Fitting a nanobody to the toxin HicA

The surface this nanobody covers on HicA, a toxin from Acidobacteriota, spans a helix and the neighbouring strands. Positively charged arginine and lysine side chains lie there alongside nonpolar leucine, isoleucine and valine. All structures here are computed, and every effect on binding is a judgement drawn from a model's rating of the interface, not a measurement.

The target sequence is: MVPARELIRFLLRHGYRKVRQAGSHLILEHPTRKPLVIPVHAGDLPKGLFLKILKDADFTLEDFRRD

The starting nanobody, numbered sequentially along its chain, is: QVQLQESGGGLVQAGGSLTLSCAVSGLVSSIKVNGWFRQAPGKEREFVAAISVRSGSTYYTDSVKGRFTISRDNAKNTVFLQMNSLKPEDTAVYYCAALKEDFEDAYDLAILYDYWGQGTQVTVSS

Backbone model:
Amino acid sequence: MVPARELIRFLLRHGYRKVRQAGSHLILEHPTRKPLVIPVHAGDLPKGLFLKILKDADFTLEDFRRD
Amino acid sequence: QVQLQESGGGLVQAGGSLTLSCAVSGLVSSIKVNGWFRQAPGKEREFVAAISVRSGSTYYTDSVKGRFTISRDNAKNTVFLQMNSLKPEDTAVYYCAALKEDFEDAYDLAILYDYWGQGTQVTVSS
Repeated sequence: MVPARELIRFLLRHGYRKVRQAGSHLILEHPTRKPLVIPVHAGDLPKGLFLKILKDADFTLEDFRRD
Repeated sequence: QVQLQESGGGLVQAGGSLTLSCAVSGLVSSIKVNGWFRQAPGKEREFVAAISVRSGSTYYTDSVKGRFTISRDNAKNTVFLQMNSLKPEDTAVYYCAALKEDFEDAYDLAILYDYWGQGTQVTVSS
């Protein structure tokens, strides 16, 4: 499990912006990267989902750890 | 590292006013944004207001615009919420919160806030 807060902070630091929150899902957009949908209701993410969101945003785990 | 303590809650008649205070102590230089959230019984915590420590820019949820004012006394490290024209629907526990990063356009996301106070009850009677 990975805190959704830390992933969201990373994405906001790297050019993503909040578009809206739709219930328990946060919608982020970026000028040149894929839009993302992040479930936030539990506060934590399964590791598989965390890695998928990073990959969809075109970031590596090393990018996240360096931040 | 940072402690937040709310005060000023209480019982007030509809149409009345209250001022909430939040004393910020500890590593206060790390705080970039202060916020107020509230939670009514059986409801989720909701954003009320936020202020950027450096710029002084303020943000409000629509239901409190024109009635509530957030401010900060930088010398005393104290955050205020002036609540005027109170309505029964403003009844809630009010929480002071602090954020170590200034994320533009995301002040209303409770999940991002690093520190939380214990809350102070505000009850507005008709």

At the outset, the binder meets the target through its CDR3 loop. Its Glu101, Asp108 and Asp114 form salt bridges with target Arg13, Lys18 and Arg9, respectively, while its Phe103, Leu109, Ile111 and Leu112 supply nonpolar contact. Each step alters the incumbent, the best design so far.

What happens when K32E reverses a charge in CDR1, where binder Lys32 has no lasting contact with the target? The variant ranks about level with the incumbent, which stays. Glu32 finds no partner either, so an added negative charge seems to do little this far from the target's basic side chains.

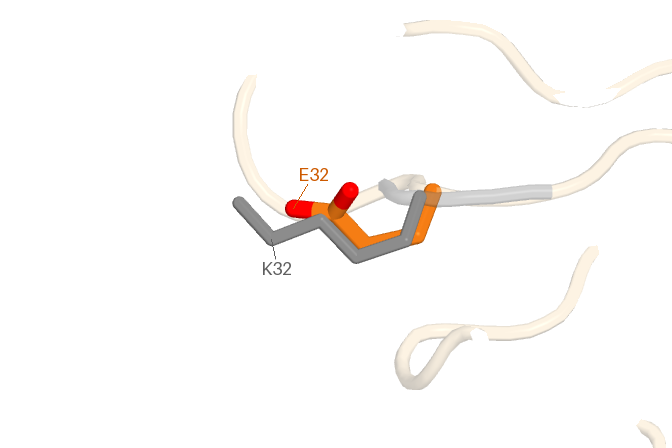
K32E is shown with the old side chain gray and the new one orange; target residues, otherwise blue, are too distant to be drawn. Dashes in these pictures mark polar contacts in a single prediction; some don't hold up in repeat predictions, and the text doesn't count them.

How do V33A, F103D and A110E fare together, given that binder Phe103 rests against target Arg9 and Leu12, while Val33 and Ala110 make no regular contact? They bring a large predicted loss, and the binder can no longer be placed with confidence. Aspartate might seem a match for arginine, but it cannot cover a leucine as an aromatic ring does. That is a plausible cause, though the other substitutions may contribute.

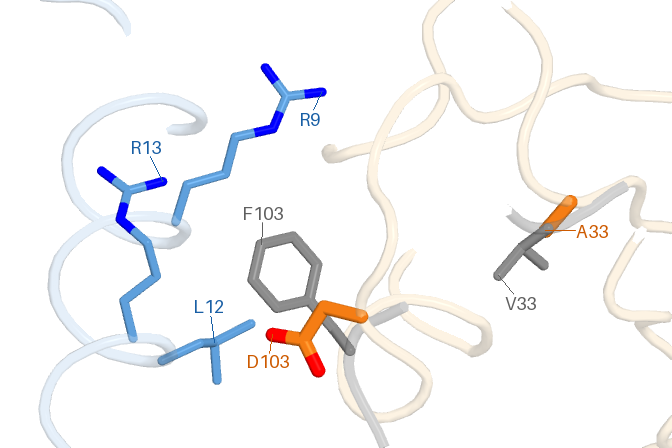
F103D and V33A are shown with target Arg9, Leu12 and Arg13.

Binder Ala106 grazes target Leu12, Leu109 lies against target Lys18 and Leu26, and Leu112 touches target Ile8 while its backbone hydrogen-bonds to Arg9. What follows from A106P, L109F and L112F? The variant comes out far behind in the prediction, with no reliable bound arrangement. The rings may be too bulky for spaces that suit leucine, or proline may bend the loop unfavorably; this step cannot separate those explanations.

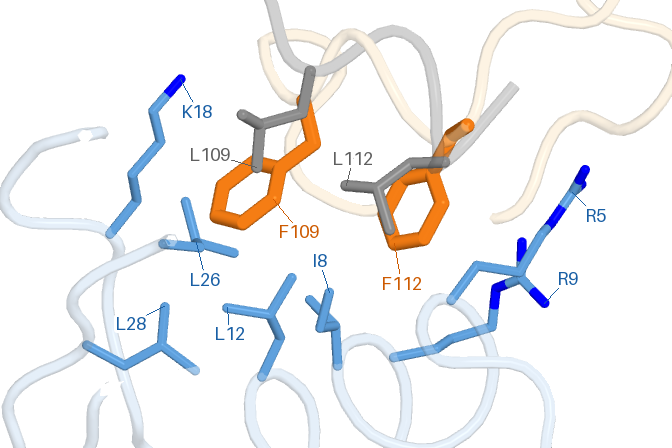
L109F and L112F appear with target residues including Ile8, Arg9, Lys18 and Leu26.

What about L99N, E101K and L112I, where binder Leu99 has no stable partner, Glu101 pairs with target Arg13, and Leu112 meets target Ile8 and Arg9? This combination is predicted to be very damaging, and its position on the target is uncertain. Lysine at 101 would replace attraction to an arginine with repulsion. Isoleucine also branches closer to the backbone than leucine, and Asn99 could unsettle the loop, so charge need not be the whole explanation.

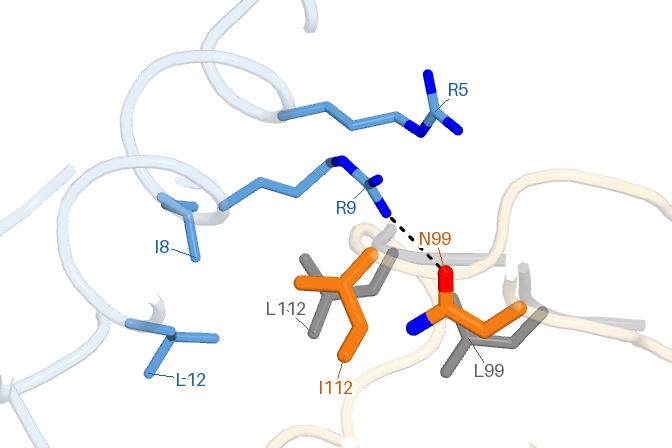
L112I and L99N are drawn with target Arg5, Ile8, Arg9 and Leu12.

Binder Ala110 does not engage the target consistently, so what does A110Q do? The prediction is essentially unchanged, and alanine stays. Glutamine is longer and can form hydrogen bonds, but it too finds nothing to hold, which suggests that this side chain points away from the interface.

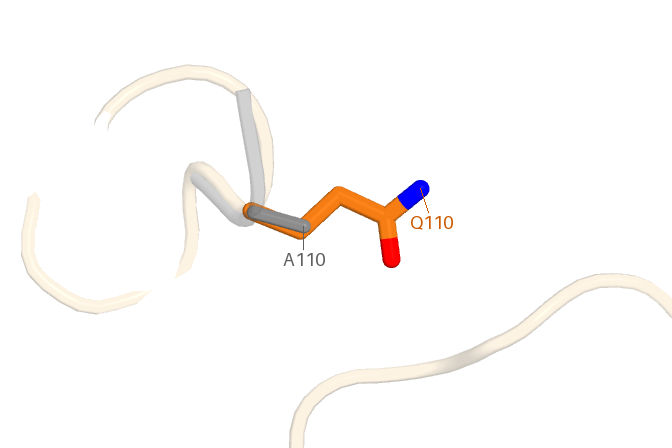
A110Q is shown with no target residue near enough to draw.

Binder Leu112 contacts target Ile8 and Arg9, Asp114 forms a salt bridge with that same arginine, and Leu99 stays off the interface. Where do L99M, L112R and D114N leave the design? It ranks far lower, without a dependable model of the complex. Arginine would put a positive charge beside a nonpolar residue on an already basic helix, while asparagine removes a complementary negative charge. Either could hurt, but neither is tested alone.

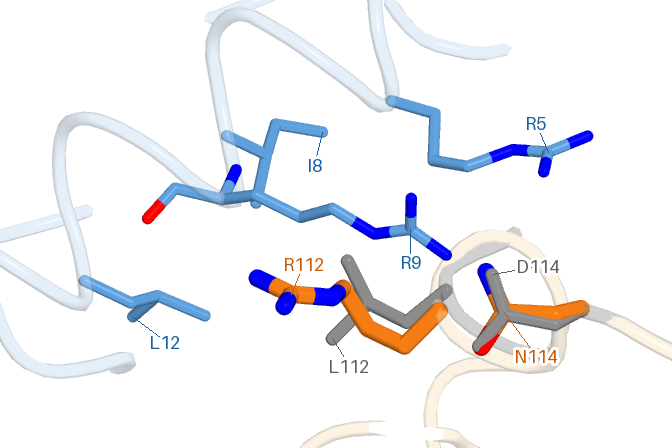
L112R and D114N are laid onto the earlier design's pose beside target Arg5, Ile8, Arg9 and Leu12.

What should we expect from D105S, when binder Asp105 only brushes target Lys18? The result is a predicted gain, and the variant becomes the incumbent. Ser105 settles against target Arg17 and Lys18 and hydrogen-bonds to the backbone of Lys18. Elsewhere, binder Phe103 gains contact with target Arg13, and binder Ala106 with target Lys18. A small hydroxyl side chain can approach a strand's backbone closely, and this probably lets the surrounding loop sit more snugly.

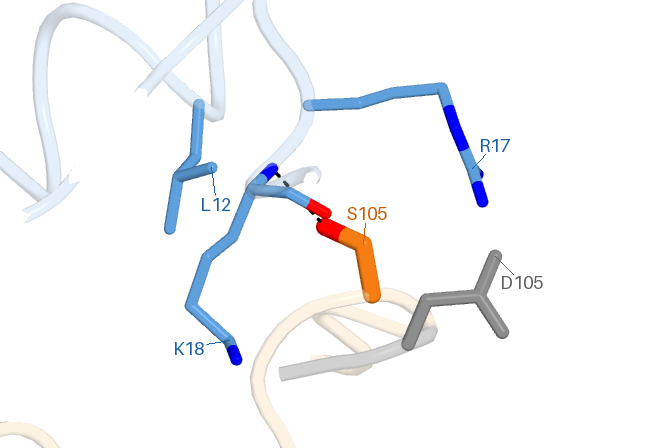
D105S is shown with target Leu12, Arg17 and Lys18.

With binder Ser105 now on target Arg17 and Lys18, Phe103 on target Arg9, Leu12 and Arg13, and Ser55 in CDR2 unengaged, what comes of S55G, F103D and S105E? The variant is far inferior by the score, and no trustworthy placement emerges. Losing both the ring and the small hydroxyl probably costs more than the added acids can repay, although the share of each substitution is unknown.

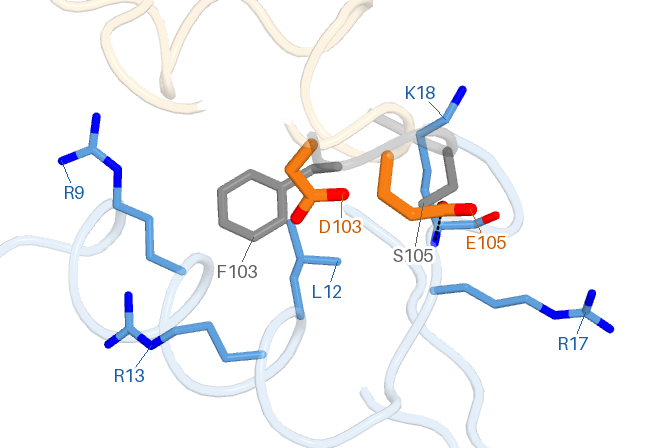
S105E and F103D appear with target Arg9, Leu12, Arg13, Arg17 and Lys18.

How does A110Q behave in the design carrying Ser105, where binder Ala110 still lacks a regular partner? It comes out about even and is not kept. Gln110 again makes no lasting contact, so the change at 105 has apparently brought nothing within its reach.

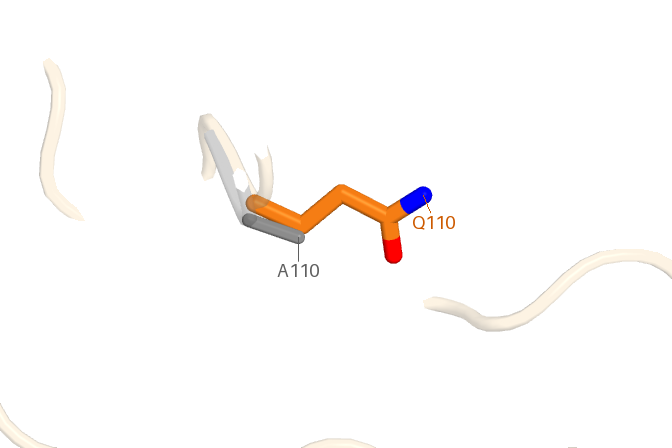
A110Q is seen in close-up, with no target residue in drawing range.

In the incumbent, binder Ile111 leans on target Arg5 and hydrogen-bonds to it through the binder's backbone. What is the effect of I111R? The variant ranks lower, and isoleucine stays. Arg111 keeps the backbone bond and adds a hydrogen bond to the backbone of target Val40, but the packing against Arg5 disappears. The new bond seems not to make up for lost nonpolar contact and a positive charge next to another arginine.

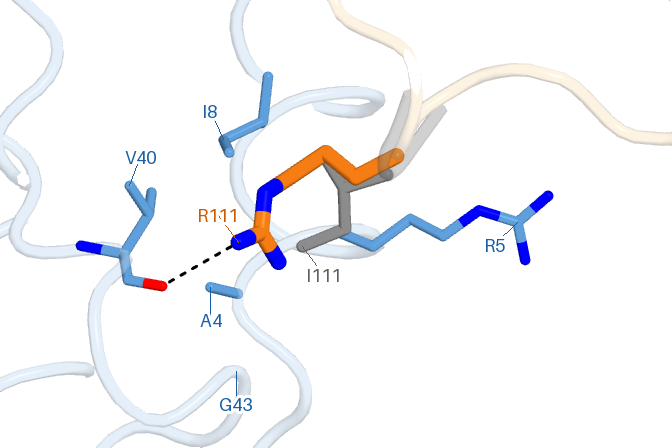
I111R is drawn with target residues including Arg5, Ile8 and Val40.

Binder Phe103 covers target Arg9, Leu12 and Arg13, Ser105 sits against target Arg17 and Lys18, and Asp108 pairs with the charge of that lysine. What do F103Y, S105T and D108S produce? They produce a large predicted loss. Tyr103 keeps target Leu12 and hydrogen-bonds to Arg9, but no longer lies against either arginine. Thr105 retains target Arg17 and the bond to the Lys18 backbone, yet both it and binder Ala106 lose their packing on Lys18. Ser108 offers that lysine a hydrogen bond in place of a salt bridge. Polar links thus survive while close fit and charge pairing erode, which together may explain the result.

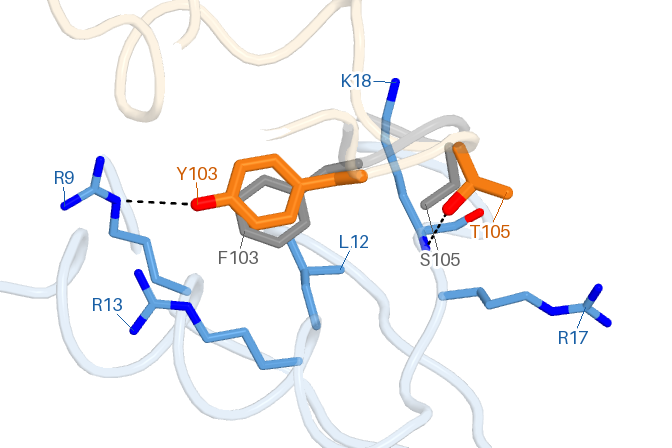
F103Y and S105T are shown with target Arg9, Leu12, Arg13, Arg17 and Lys18.

What happens when R54S removes a positive charge from CDR2, where binder Arg54 has no persistent target contact? The substitution is predicted to be tolerated, with no clear advantage, and the incumbent stands. Ser54 is equally unengaged. As at position 32, charge away from the interface appears to matter little.

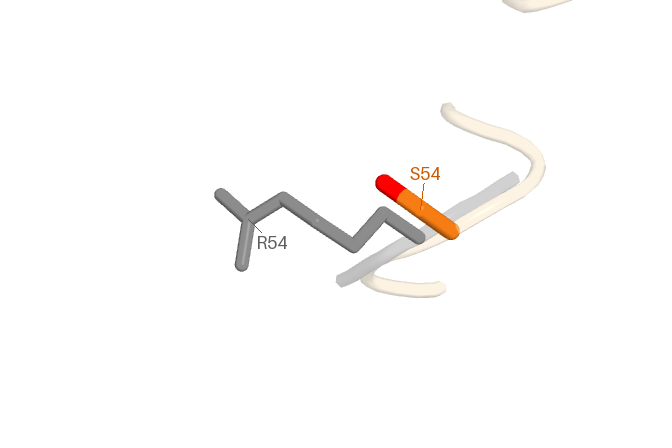
R54S is shown without target residues, as none lies close enough.

Binder Leu99, Tyr107 and Ala110 all belong to CDR3, and none holds steadily to the target. How do L99M, Y107R and A110Q fare as a set? The variant comes out ahead in the prediction, and all three pass into the new incumbent. None of the new residues makes a stable target contact, and binder Ile111 loses its backbone hydrogen bond to target Arg5, so the contacts do not explain the gain. A110Q alone is neutral, which points toward the other substitutions or the combination, perhaps acting on loop shape.

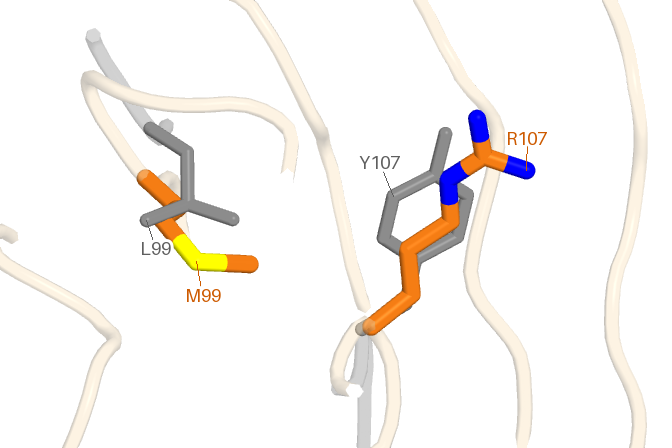
L99M and Y107R appear with no target residue close enough to include.

What does S105D do now, restoring aspartate where binder Ser105 touches target Arg17 and Lys18 and bonds to the latter's backbone? It is inferior by the score, and serine stays. Asp105 forms a salt bridge with target Arg17 and uses its own backbone to hydrogen-bond to Lys18. Binder Ile111 gains contact with target Ile8, but the packing at 105 is gone, as is that of binder Ala106 on target Lys18. The exchange favors serine in both directions, suggesting that close fit here is worth more than a charge pair.

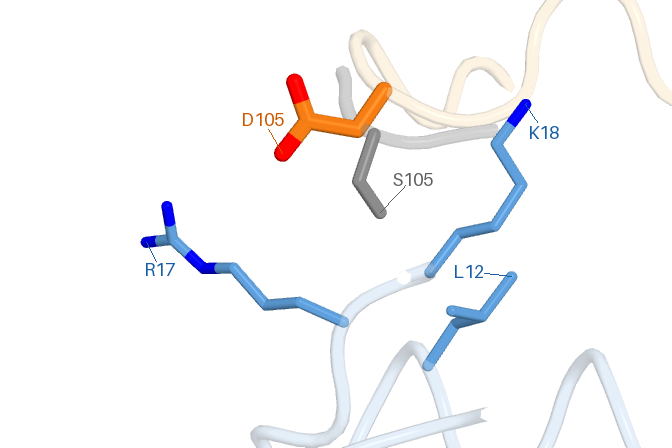
S105D is drawn with target Leu12, Arg17 and Lys18.

Binder Phe103 spans target Arg9, Leu12 and Arg13, Tyr113 just reaches target Arg5, and Asp114 now forms salt bridges with target Arg5 and Arg9. What follows from F103L, Y113K and D114T? The design falls far behind in the prediction, leaving its docking unresolved. A likely reading is that threonine removes the acid serving those arginines, lysine adds repulsion nearby, and leucine covers less than the ring, though their effects cannot be separated.

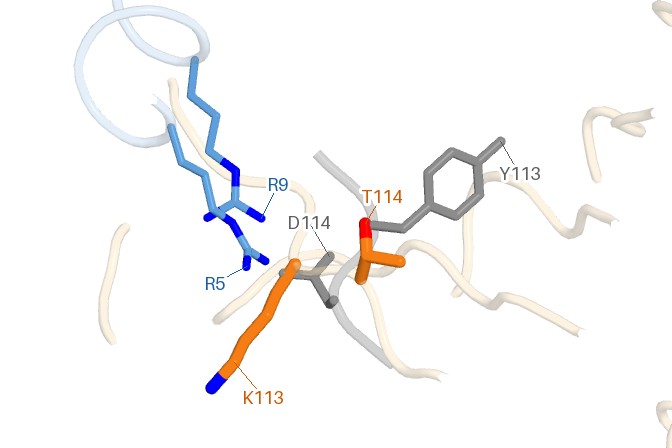
D114T and Y113K are overlaid on the earlier design's pose with target Arg5 and Arg9.

And what of E101Y, L109I and D114K, when binder Glu101 pairs with target Arg9 and Arg13, Leu109 rests on target Lys18 and Leu26, and Asp114 pairs with target Arg5 and Arg9? The variant ranks much lower and cannot be positioned reliably. Removing one acid and reversing the other plausibly undoes the charge match with the helix. The altered branching at 109 may add to the damage.

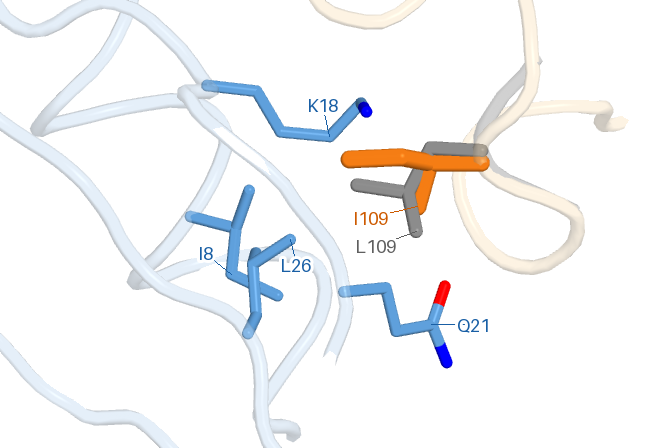
L109I is placed on the earlier design's pose with target Ile8, Lys18, Gln21 and Leu26.

The best design overall carries L99M, D105S, Y107R and A110Q. It ranks far higher than the start, and its interface is predicted with confidence.

Its sequence is: QVQLQESGGGLVQAGGSLTLSCAVSGLVSSIKVNGWFRQAPGKEREFVAAISVRSGSTYYTDSVKGRFTISRDNAKNTVFLQMNSLKPEDTAVYYCAAMKEDFESARDLQILYDYWGQGTQVTVSS

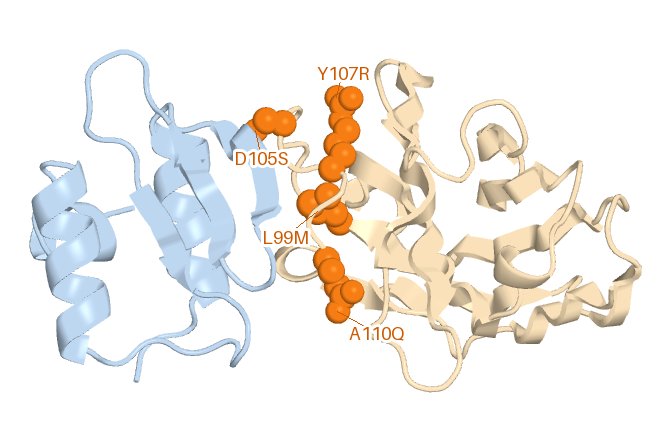
The whole final complex shows the target in pale blue and the binder in pale orange, with side chains that differ from the start as orange spheres.

What, then, does this target want from a binder? The predictions favor a CDR3 with acids at particular places: Glu101 for target Arg9 and Arg13, Asp108 for target Lys18, and Asp114 for target Arg5 and Arg9. Between them they favor nonpolar side chains, with Phe103 across target Arg9, Leu12 and Arg13, Leu109 on target Lys18 and Leu26, Ile111 on target Arg5, and Leu112 on target Ile8. At 105 they favor a small serine that reaches the backbone of target Lys18, with binder Ala106 tucked against the same residue. The preferences at 105 and 111 rest on single substitutions; the others are inferred from contacts and combined changes.

The predictions argue against placing positive charges beside the helix arginines, trading the ring or the serine for acids, and enlarging or reshaping the contacting leucines. Charge changes tried in the other loops make little difference, whereas Met99, Arg107 and Gln110 are favored as a group, although none has a steady hold on the target.